Interviewer: A methionine sits on a strand in the middle of this site on 3-isopropylmalate dehydratase from Priestia. The target sequence is: MSGAISIISIIPYTYVERKIKRTQKVTIQHSKDMCLYTDNIQTENDCFHINSIFDISYKCVSKESGFLYLHTNQGMFAYTIHTDPAAFIAAYKDIKKKG

The starting nanobody, numbered sequentially along its chain, is: QVQLVESGGGPVEAGGSLRLSCAASGRTSSIGFMAWFRQAPGKEREFLSVLRWDGGKTSIADSVKGRFTMSRDPAKITVYLQMNGLKPEDTAVYYCAALSEPEGGGRLGVSQFDDWGQGTQVTVSS

Modelled complex:
């Protein structure tokens, strides 16, 4: 087996940054990737070892969007997603079964 | 707006147990999450546990795992924190908080919770 680290699954998420520019409220939307590896999940700001994650679940908010929840030993994390998370969640569950 | 009232705090001897309650009222149909935090004198507010209202799943901080358990009564719109094996370092004001919808993009931290109770004092004597 290769020693290289490969992305097992990937799902984009968004968040909104609100700034004040010239006394006006400006909204900036960011798109980032959540990457699943064999032993961790990485986001822009966090790295979660697989063993620190209790569960991953999804709540649909609209036909086009929802929240992906990571239930961890550091609390709950919520990520806004606009794509179907089923493949990402299935990949996570496969890793948990083999671990 | 959700109003939160904590109860069940008080003095307790080390090794003892307490059960905290937090009853919610007002626009309770909007509640997505309820959580317990605590704040010891001179320290920042510390995450203890959070419950997703839909389905009742919980997360709990490692520092209290095995000793503290969060639960709910959906008919009363109330959450509980069962605290066993209490230690002097558990002395703090315990707060209940509620959140309707997360901002996304990361952790459900103190700044995201919309509504907070006034807190209930827990004092653990040695």
């Amino acid at each position: 087996m290769s020693g290289a680290i490969s992305i097992i699954s990937i799902i984009p998420y968004t968040y909104v940054e609100r700034k004040i520019k010239r006394t006006q409220k400006v909204t900036i939307q960011h798109s980032k990737d959540m990457c699943l590896y064999t032993d961790n999940i990485q986001t822009e700001n966090d790295c979660f070892h697989i063993n620190s994650i209790f569960d991953i679940s999804y709540k649909c908010v609209s036909k086009e969007s929802g929240f992906l929840y990571l239930h961890t030993n550091q609390g709950m994390f919520a990520y806004t997603i606009h794509t179907d998370p089923a493949a990402f969640i299935a990949a996570y569950k496969d890793i948990k079964k083999k671990g | 707006q959700v109003q939160l009232v904590e109860s069940g705090g008080g003095p307790v001897e080390a090794g003892g147990s307490l059960r905290l309650s937090c009853a919610a009222s007002g626009r309770t149909s909007s509640i997505g999450f309820m959580a317990w935090f605590r704040q010891a004198p001179g320290k920042e507010r510390e995450f203890l546990s959070v419950l997703r209202w839909d389905g009742g799943k919980t997360s709990i901080a490692d520092s209290v795992k095995g000793r503290f358990t969060m639960s709910r009564d959906p008919a009363k719109i109330t959450v509980y924190l069962q605290m066993n094996g209490l230690k002097p370092e558990d002395t703090a004001v315990y707060y209940c908080a509620a959140l309707s919808e997360p901002e996304g993009g990361g952790r459900l931290g103190v700044s995201q919770f919309d509504d907070w109770g006034q807190g209930t004092q827990v004092t653990v004597s040695s």

How do they meet?

Designer: The structures and binding effects are all computed, not measured, and may be mistaken. That methionine, target M76, touches the binder's F33, V50 and L108. The binder's CDR3 makes backbone hydrogen bonds to target M76 and A78, while CDR2 lies near target S57, Y69 and H71.

Interviewer: What does G104E/R107M do?

Designer: In CDR3, G104 grazes the target around A78, and R107 rests on target F77 while hydrogen-bonding to the Q74 backbone. The variant is predicted to bind much worse, with no reliable pose. Lost glycine flexibility or a lost hydrogen bond could be responsible.

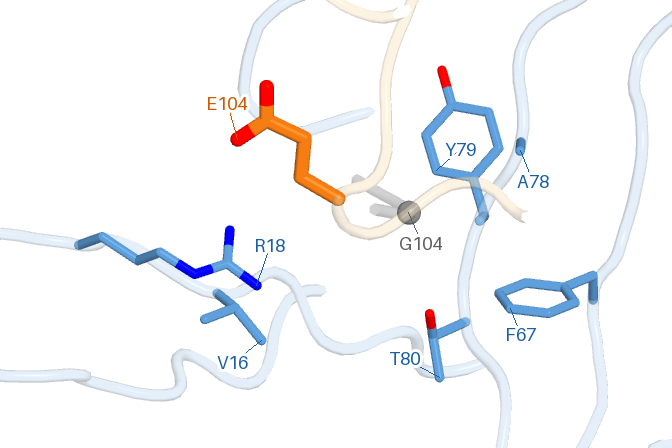
G104E near target R18, F67 and T80, with the old side chain gray, the new one orange and target residues blue. Only one of the repeated predictions is pictured each time, with dashes for its possible hydrogen bonds; the discussion ignores those that don't recur across predictions.

Interviewer: And P102V/G104L?

Designer: P102, also in CDR3, lies against target F67 and A78, and G104 makes only glancing contact. Predicted affinity decreases sharply, and no convincing complex emerges. Proline and glycine both shape loops, so either swap might distort this one.

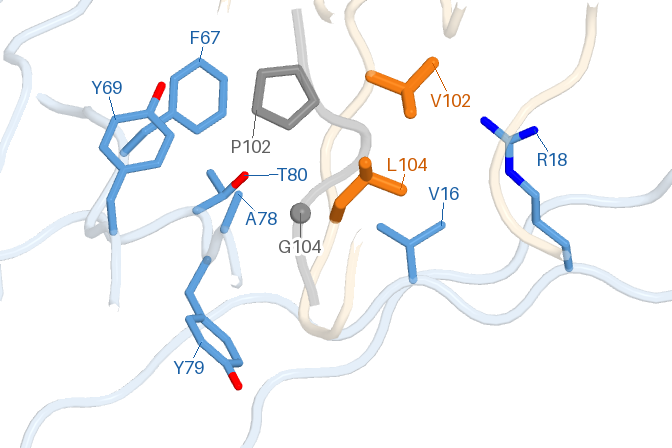
P102V/G104L near target F67, Y69 and A78.

Interviewer: What about E103D/R107V?

Designer: E103 in CDR3 brushes target T80, and R107 touches target Q74 and F77. This comes out far behind in the prediction, without a dependable pose. Valine lacks a side-chain hydrogen-bond donor, though the shortened acid could also contribute.

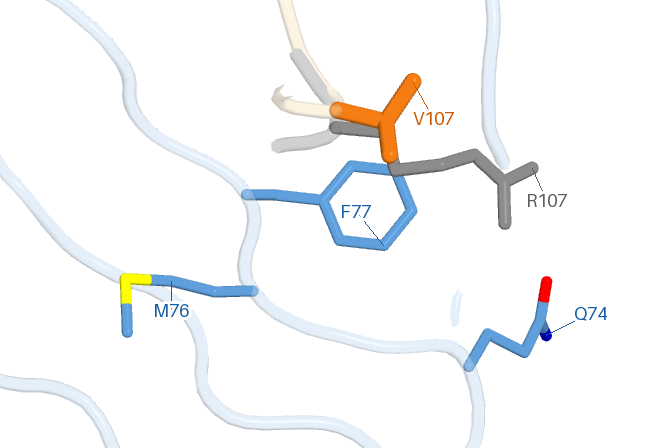
R107V beside target Q74, M76 and F77.

Interviewer: What happens with G106F alone?

Designer: G106 pairs its backbone with target A78. The variant is expected to be a much weaker binder, and its placement is uncertain. The pairing probably needs glycine's small size or unusual backbone angles.

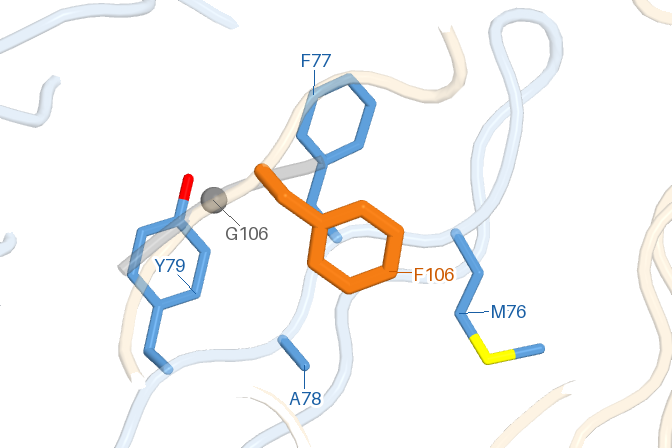
G106F beside target F77, A78 and Y79.

Interviewer: How does G104L/G105Y fare?

Designer: G104 skims the target, while G105 also bonds to the backbone of target A78. The pair is predicted to destabilize the complex greatly, leaving no trustworthy pose. Two bulky side chains may keep the loop from settling against the strand.

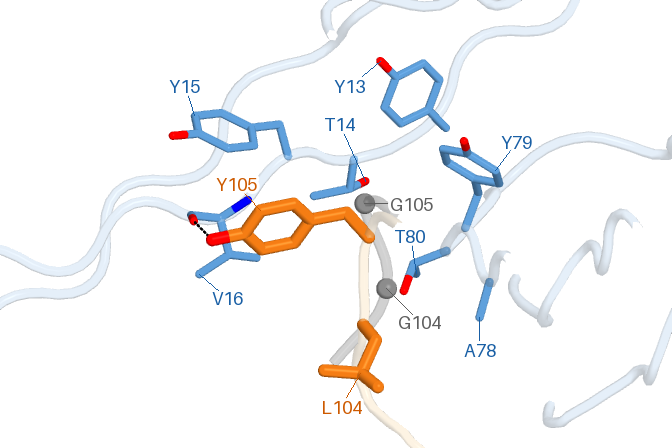
G104L/G105Y near target Y15, A78 and T80.

Interviewer: What about K57G in CDR2?

Designer: K57 forms a salt bridge with target D55 and leans on target H71. Predicted affinity increases, making this the best design so far. Glycine only grazes target H71 and M76, and binder L108 loses contact with target F77. The contacts don't explain the gain; perhaps CDR2 fits more easily without the long lysine.

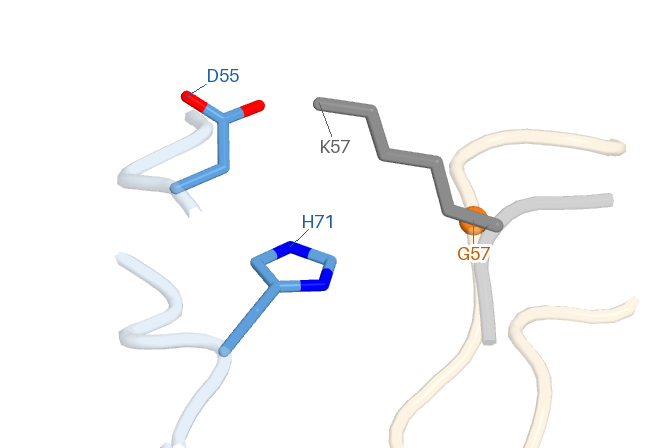
K57G beside target D55 and H71.

Interviewer: With G57 carried forward, what does G105Y/G106P do?

Designer: Both glycines hydrogen-bond to the backbone of target A78. The variant is predicted to bind far worse and has no credible pose. Proline lacks a backbone NH and restricts the loop, while tyrosine adds bulk, so either could spoil the pairing.

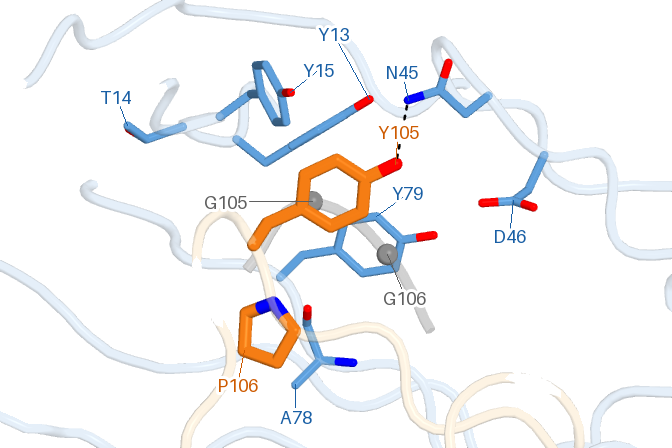
G105Y/G106P near target Y15, A78 and Y79.

Interviewer: And F33M/P102V?

Designer: F33 in CDR1 covers target Y69 and M76, and P102 meets target F67 and A78. A much weaker binder is expected, with no settled pose. Both rings are gone, which may cost packing and rigidity, but their shares can't be separated.

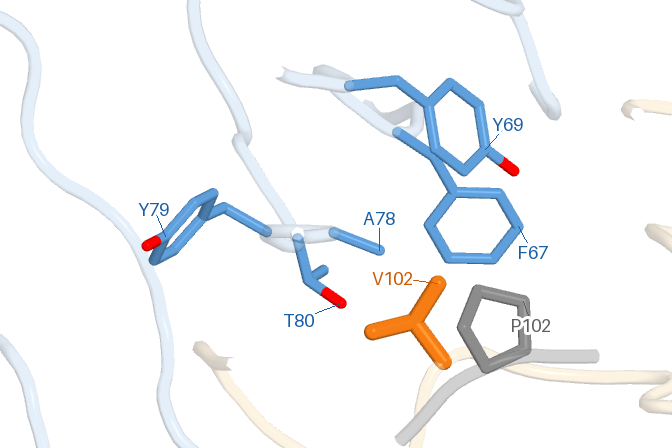
P102V near target F67, Y69 and A78.

Interviewer: What comes of T58M/R107H?

Designer: T58 in CDR2 hardly reaches target H71 and M76, while R107 holds target Q74 and F77. The pair comes out ahead in the prediction and becomes the best design so far. H107 keeps both of arginine's contacts, M58 makes a backbone hydrogen bond to target H71, and binder V50 gains contact with target G75. Histidine offers both a donor and a flat ring, which plausibly suits this spot, though neither swap can take sole credit.

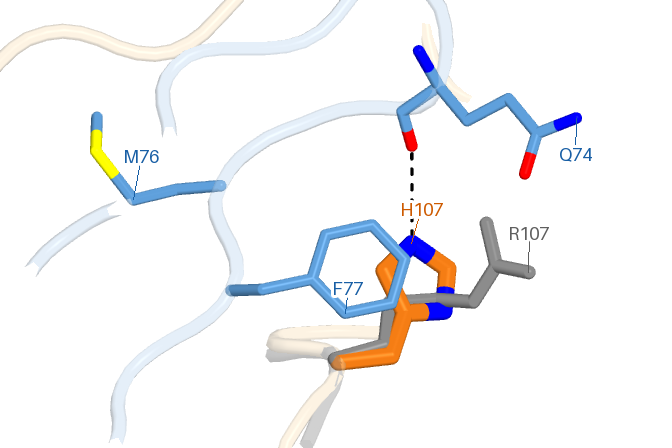
R107H beside target Q74, M76 and F77.

Interviewer: Building on that, what does L99I do?

Designer: L99 in CDR3 has no lasting target contact. Predicted affinity decreases. I99 makes none either, but binder P102 loses target F67, suggesting that branching nearer the backbone shifts the loop.

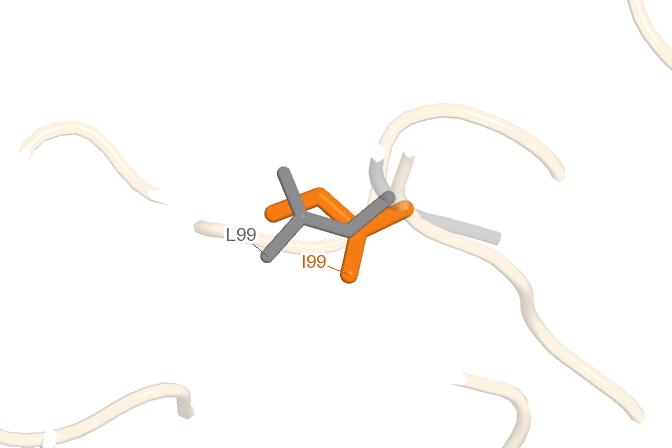
L99I, with no target residue close enough to be drawn.

Interviewer: And L108F?

Designer: L108 in CDR3 pairs with the backbone of target M76 and nestles against target M76 and A78. The swap is predicted to destabilize the complex severely. F108 retains only A78, and CDR2 loses its hydrogen bonds to target S57 and H71. Binder D54 gains a salt bridge to target K59, but binder R52 also approaches that like charge. The ring seems too large and displaces the binder.

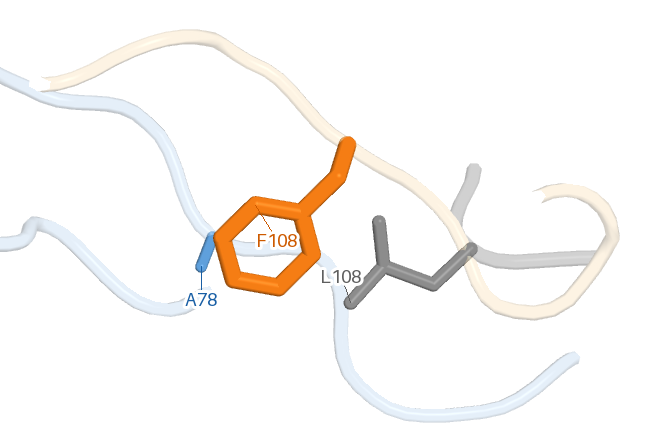
L108F beside target A78, with the old binder laid onto the new pose.

Interviewer: What about G106K/L108T?

Designer: These positions bond to the backbones of target A78 and M76, respectively. The variant falls far behind in the prediction, and no reliable pose is found. Lysine may crowd the strand, and threonine offers less nonpolar surface than leucine.

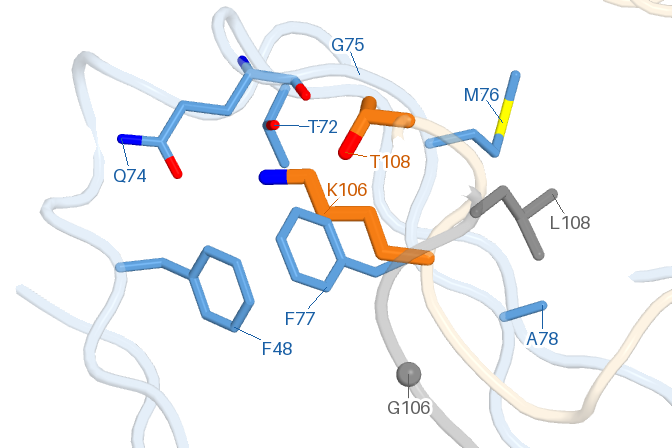
G106K/L108T near target M76, F77 and A78, with the variant laid onto the earlier design's pose.

Interviewer: How does M58N compare?

Designer: M58 hydrogen-bonds through its backbone to target H71. Predicted affinity is essentially unchanged, so methionine stays. Asparagine keeps the bond, which suggests the backbone matters more here than the side chain.

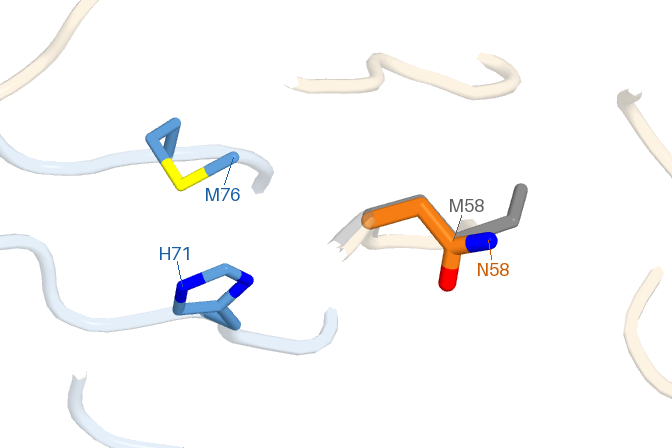
M58N beside target H71 and M76.

Interviewer: What does R52E do?

Designer: R52 in CDR2 hydrogen-bonds to target S57 and lies against target Y69. The variant is expected to be a far weaker binder. Glutamate still touches Y69, but the S57 bond disappears, as do the contacts from binder M58 to target H71 and binder V50 to target G75. Arginine's reach and hydrogen-bond donors probably help position the whole loop.

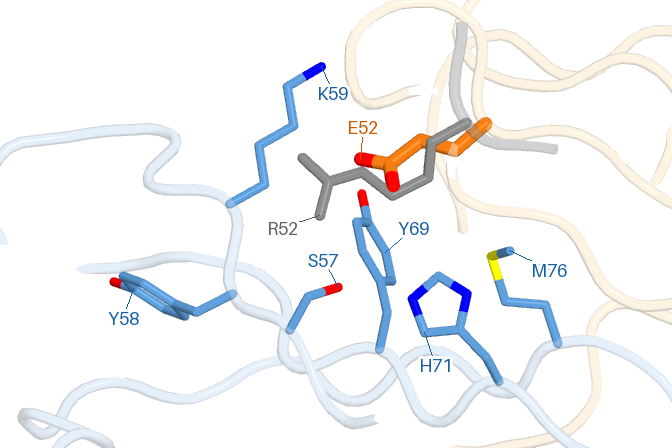
R52E near target S57, K59 and Y69.

Interviewer: And nearby, D54Y?

Designer: Binder D54 only just touches target K59. The swap is predicted to bind worse. Tyrosine finds no stable contact. Binder E101 forms a salt bridge with K59 and binder I60 meets target F54, but E101 and P102 leave target F67, and P102 also leaves A78. Removing the acid may draw CDR3 toward the lysine at the expense of its packing.

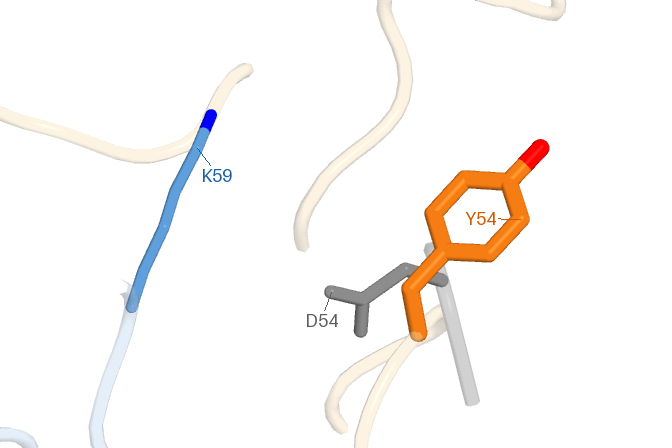
D54Y beside target K59.

Interviewer: What happens with P102G?

Designer: In the best design so far, P102 sits against target F67, Y69 and A78. Predicted affinity drops steeply. Glycine merely brushes F67, although binder R52 and S59 gain target H71 and binder D54 bridges to target K59. Proline likely supplies both nonpolar surface and loop stiffness.

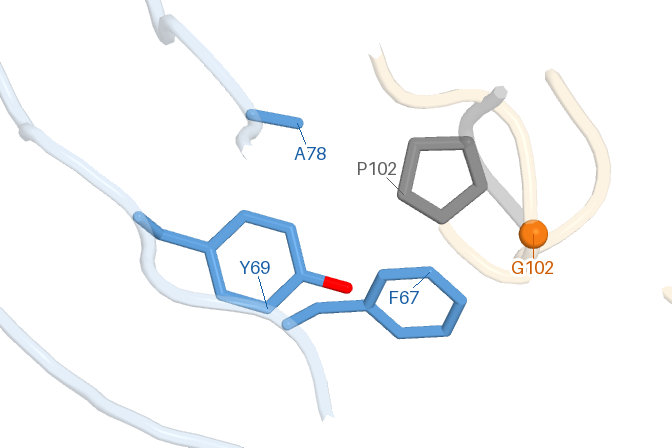
P102G beside target F67, Y69 and A78.

Interviewer: What about G32A/L99I?

Designer: Neither G32 in CDR1 nor L99 contacts the target consistently. Together the swaps are predicted to stabilize the complex, giving a new best design so far. Both positions remain out of contact. Binder D54 gains a salt bridge to target K59 and binder S59 moves from target G75 to H71, while binder E101 and P102 lose target F67 and A78, respectively. Since L99I alone is unfavorable, A32 makes the difference in this pairing, perhaps by adjusting how the loops sit together.

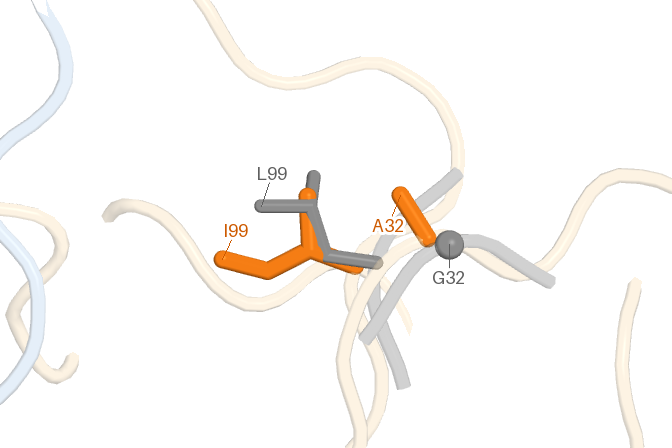
G32A/L99I, with no target residue near enough to be drawn.

Interviewer: From there, what does R52K/G57S do?

Designer: R52 holds target S57 and Y69, and binder G57 lightly touches target H71 and M76. The pair comes out well behind in the prediction, a large loss. Lysine touches target S57 and H71 without the hydrogen bond, and the new serine bonds to target D55. Binder S59 and I60 gain contacts, but binder D54 loses target K59 and binder M58 loses its bond to H71. Positive charge alone may not replace arginine, though the serine could also move the loop.

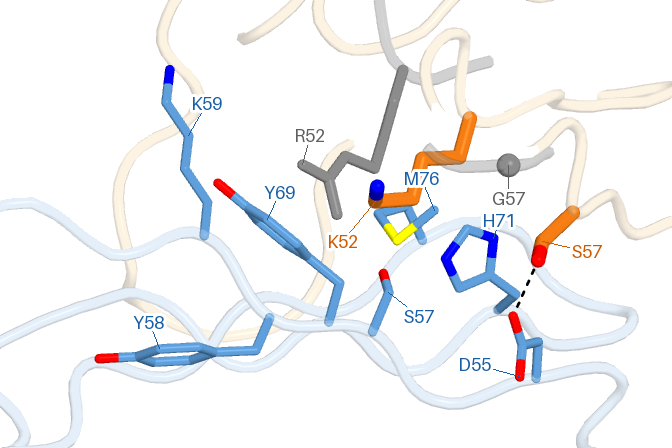
R52K/G57S near target D55, S57, Y69 and H71.

Interviewer: And R52L/H107P?

Designer: R52 engages target S57 and Y69, while H107 bonds to the target's Q74 backbone and rests on F77. The variant is predicted to bind much worse, with no convincing pose. Neither new side chain can hydrogen-bond, so two anchors may be lost at once.

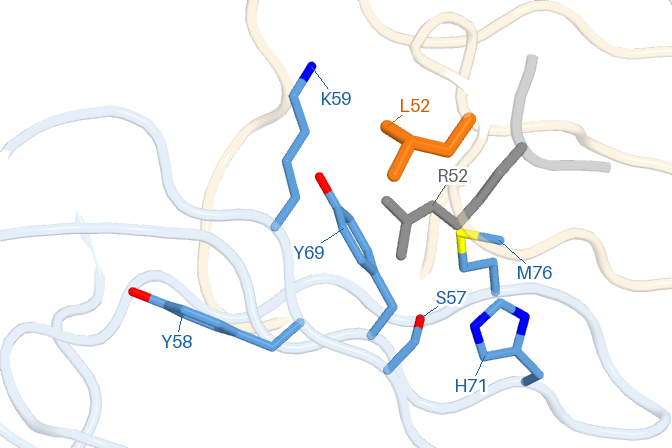
R52L near target S57, Y69 and H71.

Interviewer: Which design is best overall?

Designer: The one carrying G32A/K57G/T58M/L99I/R107H. It is expected to be a much stronger binder than the start, and its modelled interface is confident. Its sequence is: QVQLVESGGGPVEAGGSLRLSCAASGRTSSIAFMAWFRQAPGKEREFLSVLRWDGGGMSIADSVKGRFTMSRDPAKITVYLQMNGLKPEDTAVYYCAAISEPEGGGHLGVSQFDDWGQGTQVTVSS

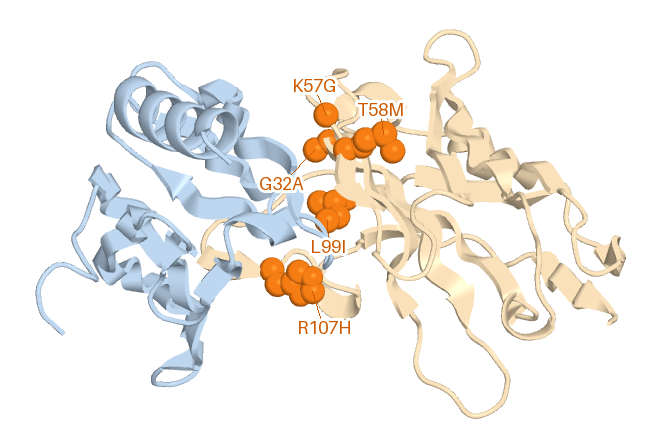
The final complex, with the target pale blue, the binder pale orange and side chains that differ from the start as orange spheres.

Interviewer: So what does this target want from a binder?

Designer: The predictions favor a CDR3 that pairs with the target's strand: glycines at 105 and 106 against A78, and leucine at 108 against M76. Position 107 suits histidine or arginine, which bond to target Q74 and cover F77. Binder F33 and V50 add nonpolar packing around target M76, while framework F47 and D62 meet the target's N73 to G75 loop.

In CDR2, they favor arginine at 52 for target S57 and Y69, aspartate at 54 for target K59, and glycine over lysine at 57. Position 58 bonds through its backbone and accepts methionine or asparagine. Away from the surface, I99 is favored only alongside A32. In the final model, binder E103 also forms a salt bridge with target R18.

They disfavor bulk at 106, an aromatic ring at 108, and replacing R52 or P102, even though that proline has no steady contact in the final model. Larger residues at 104 and 105 also look risky, though they appear only in paired swaps.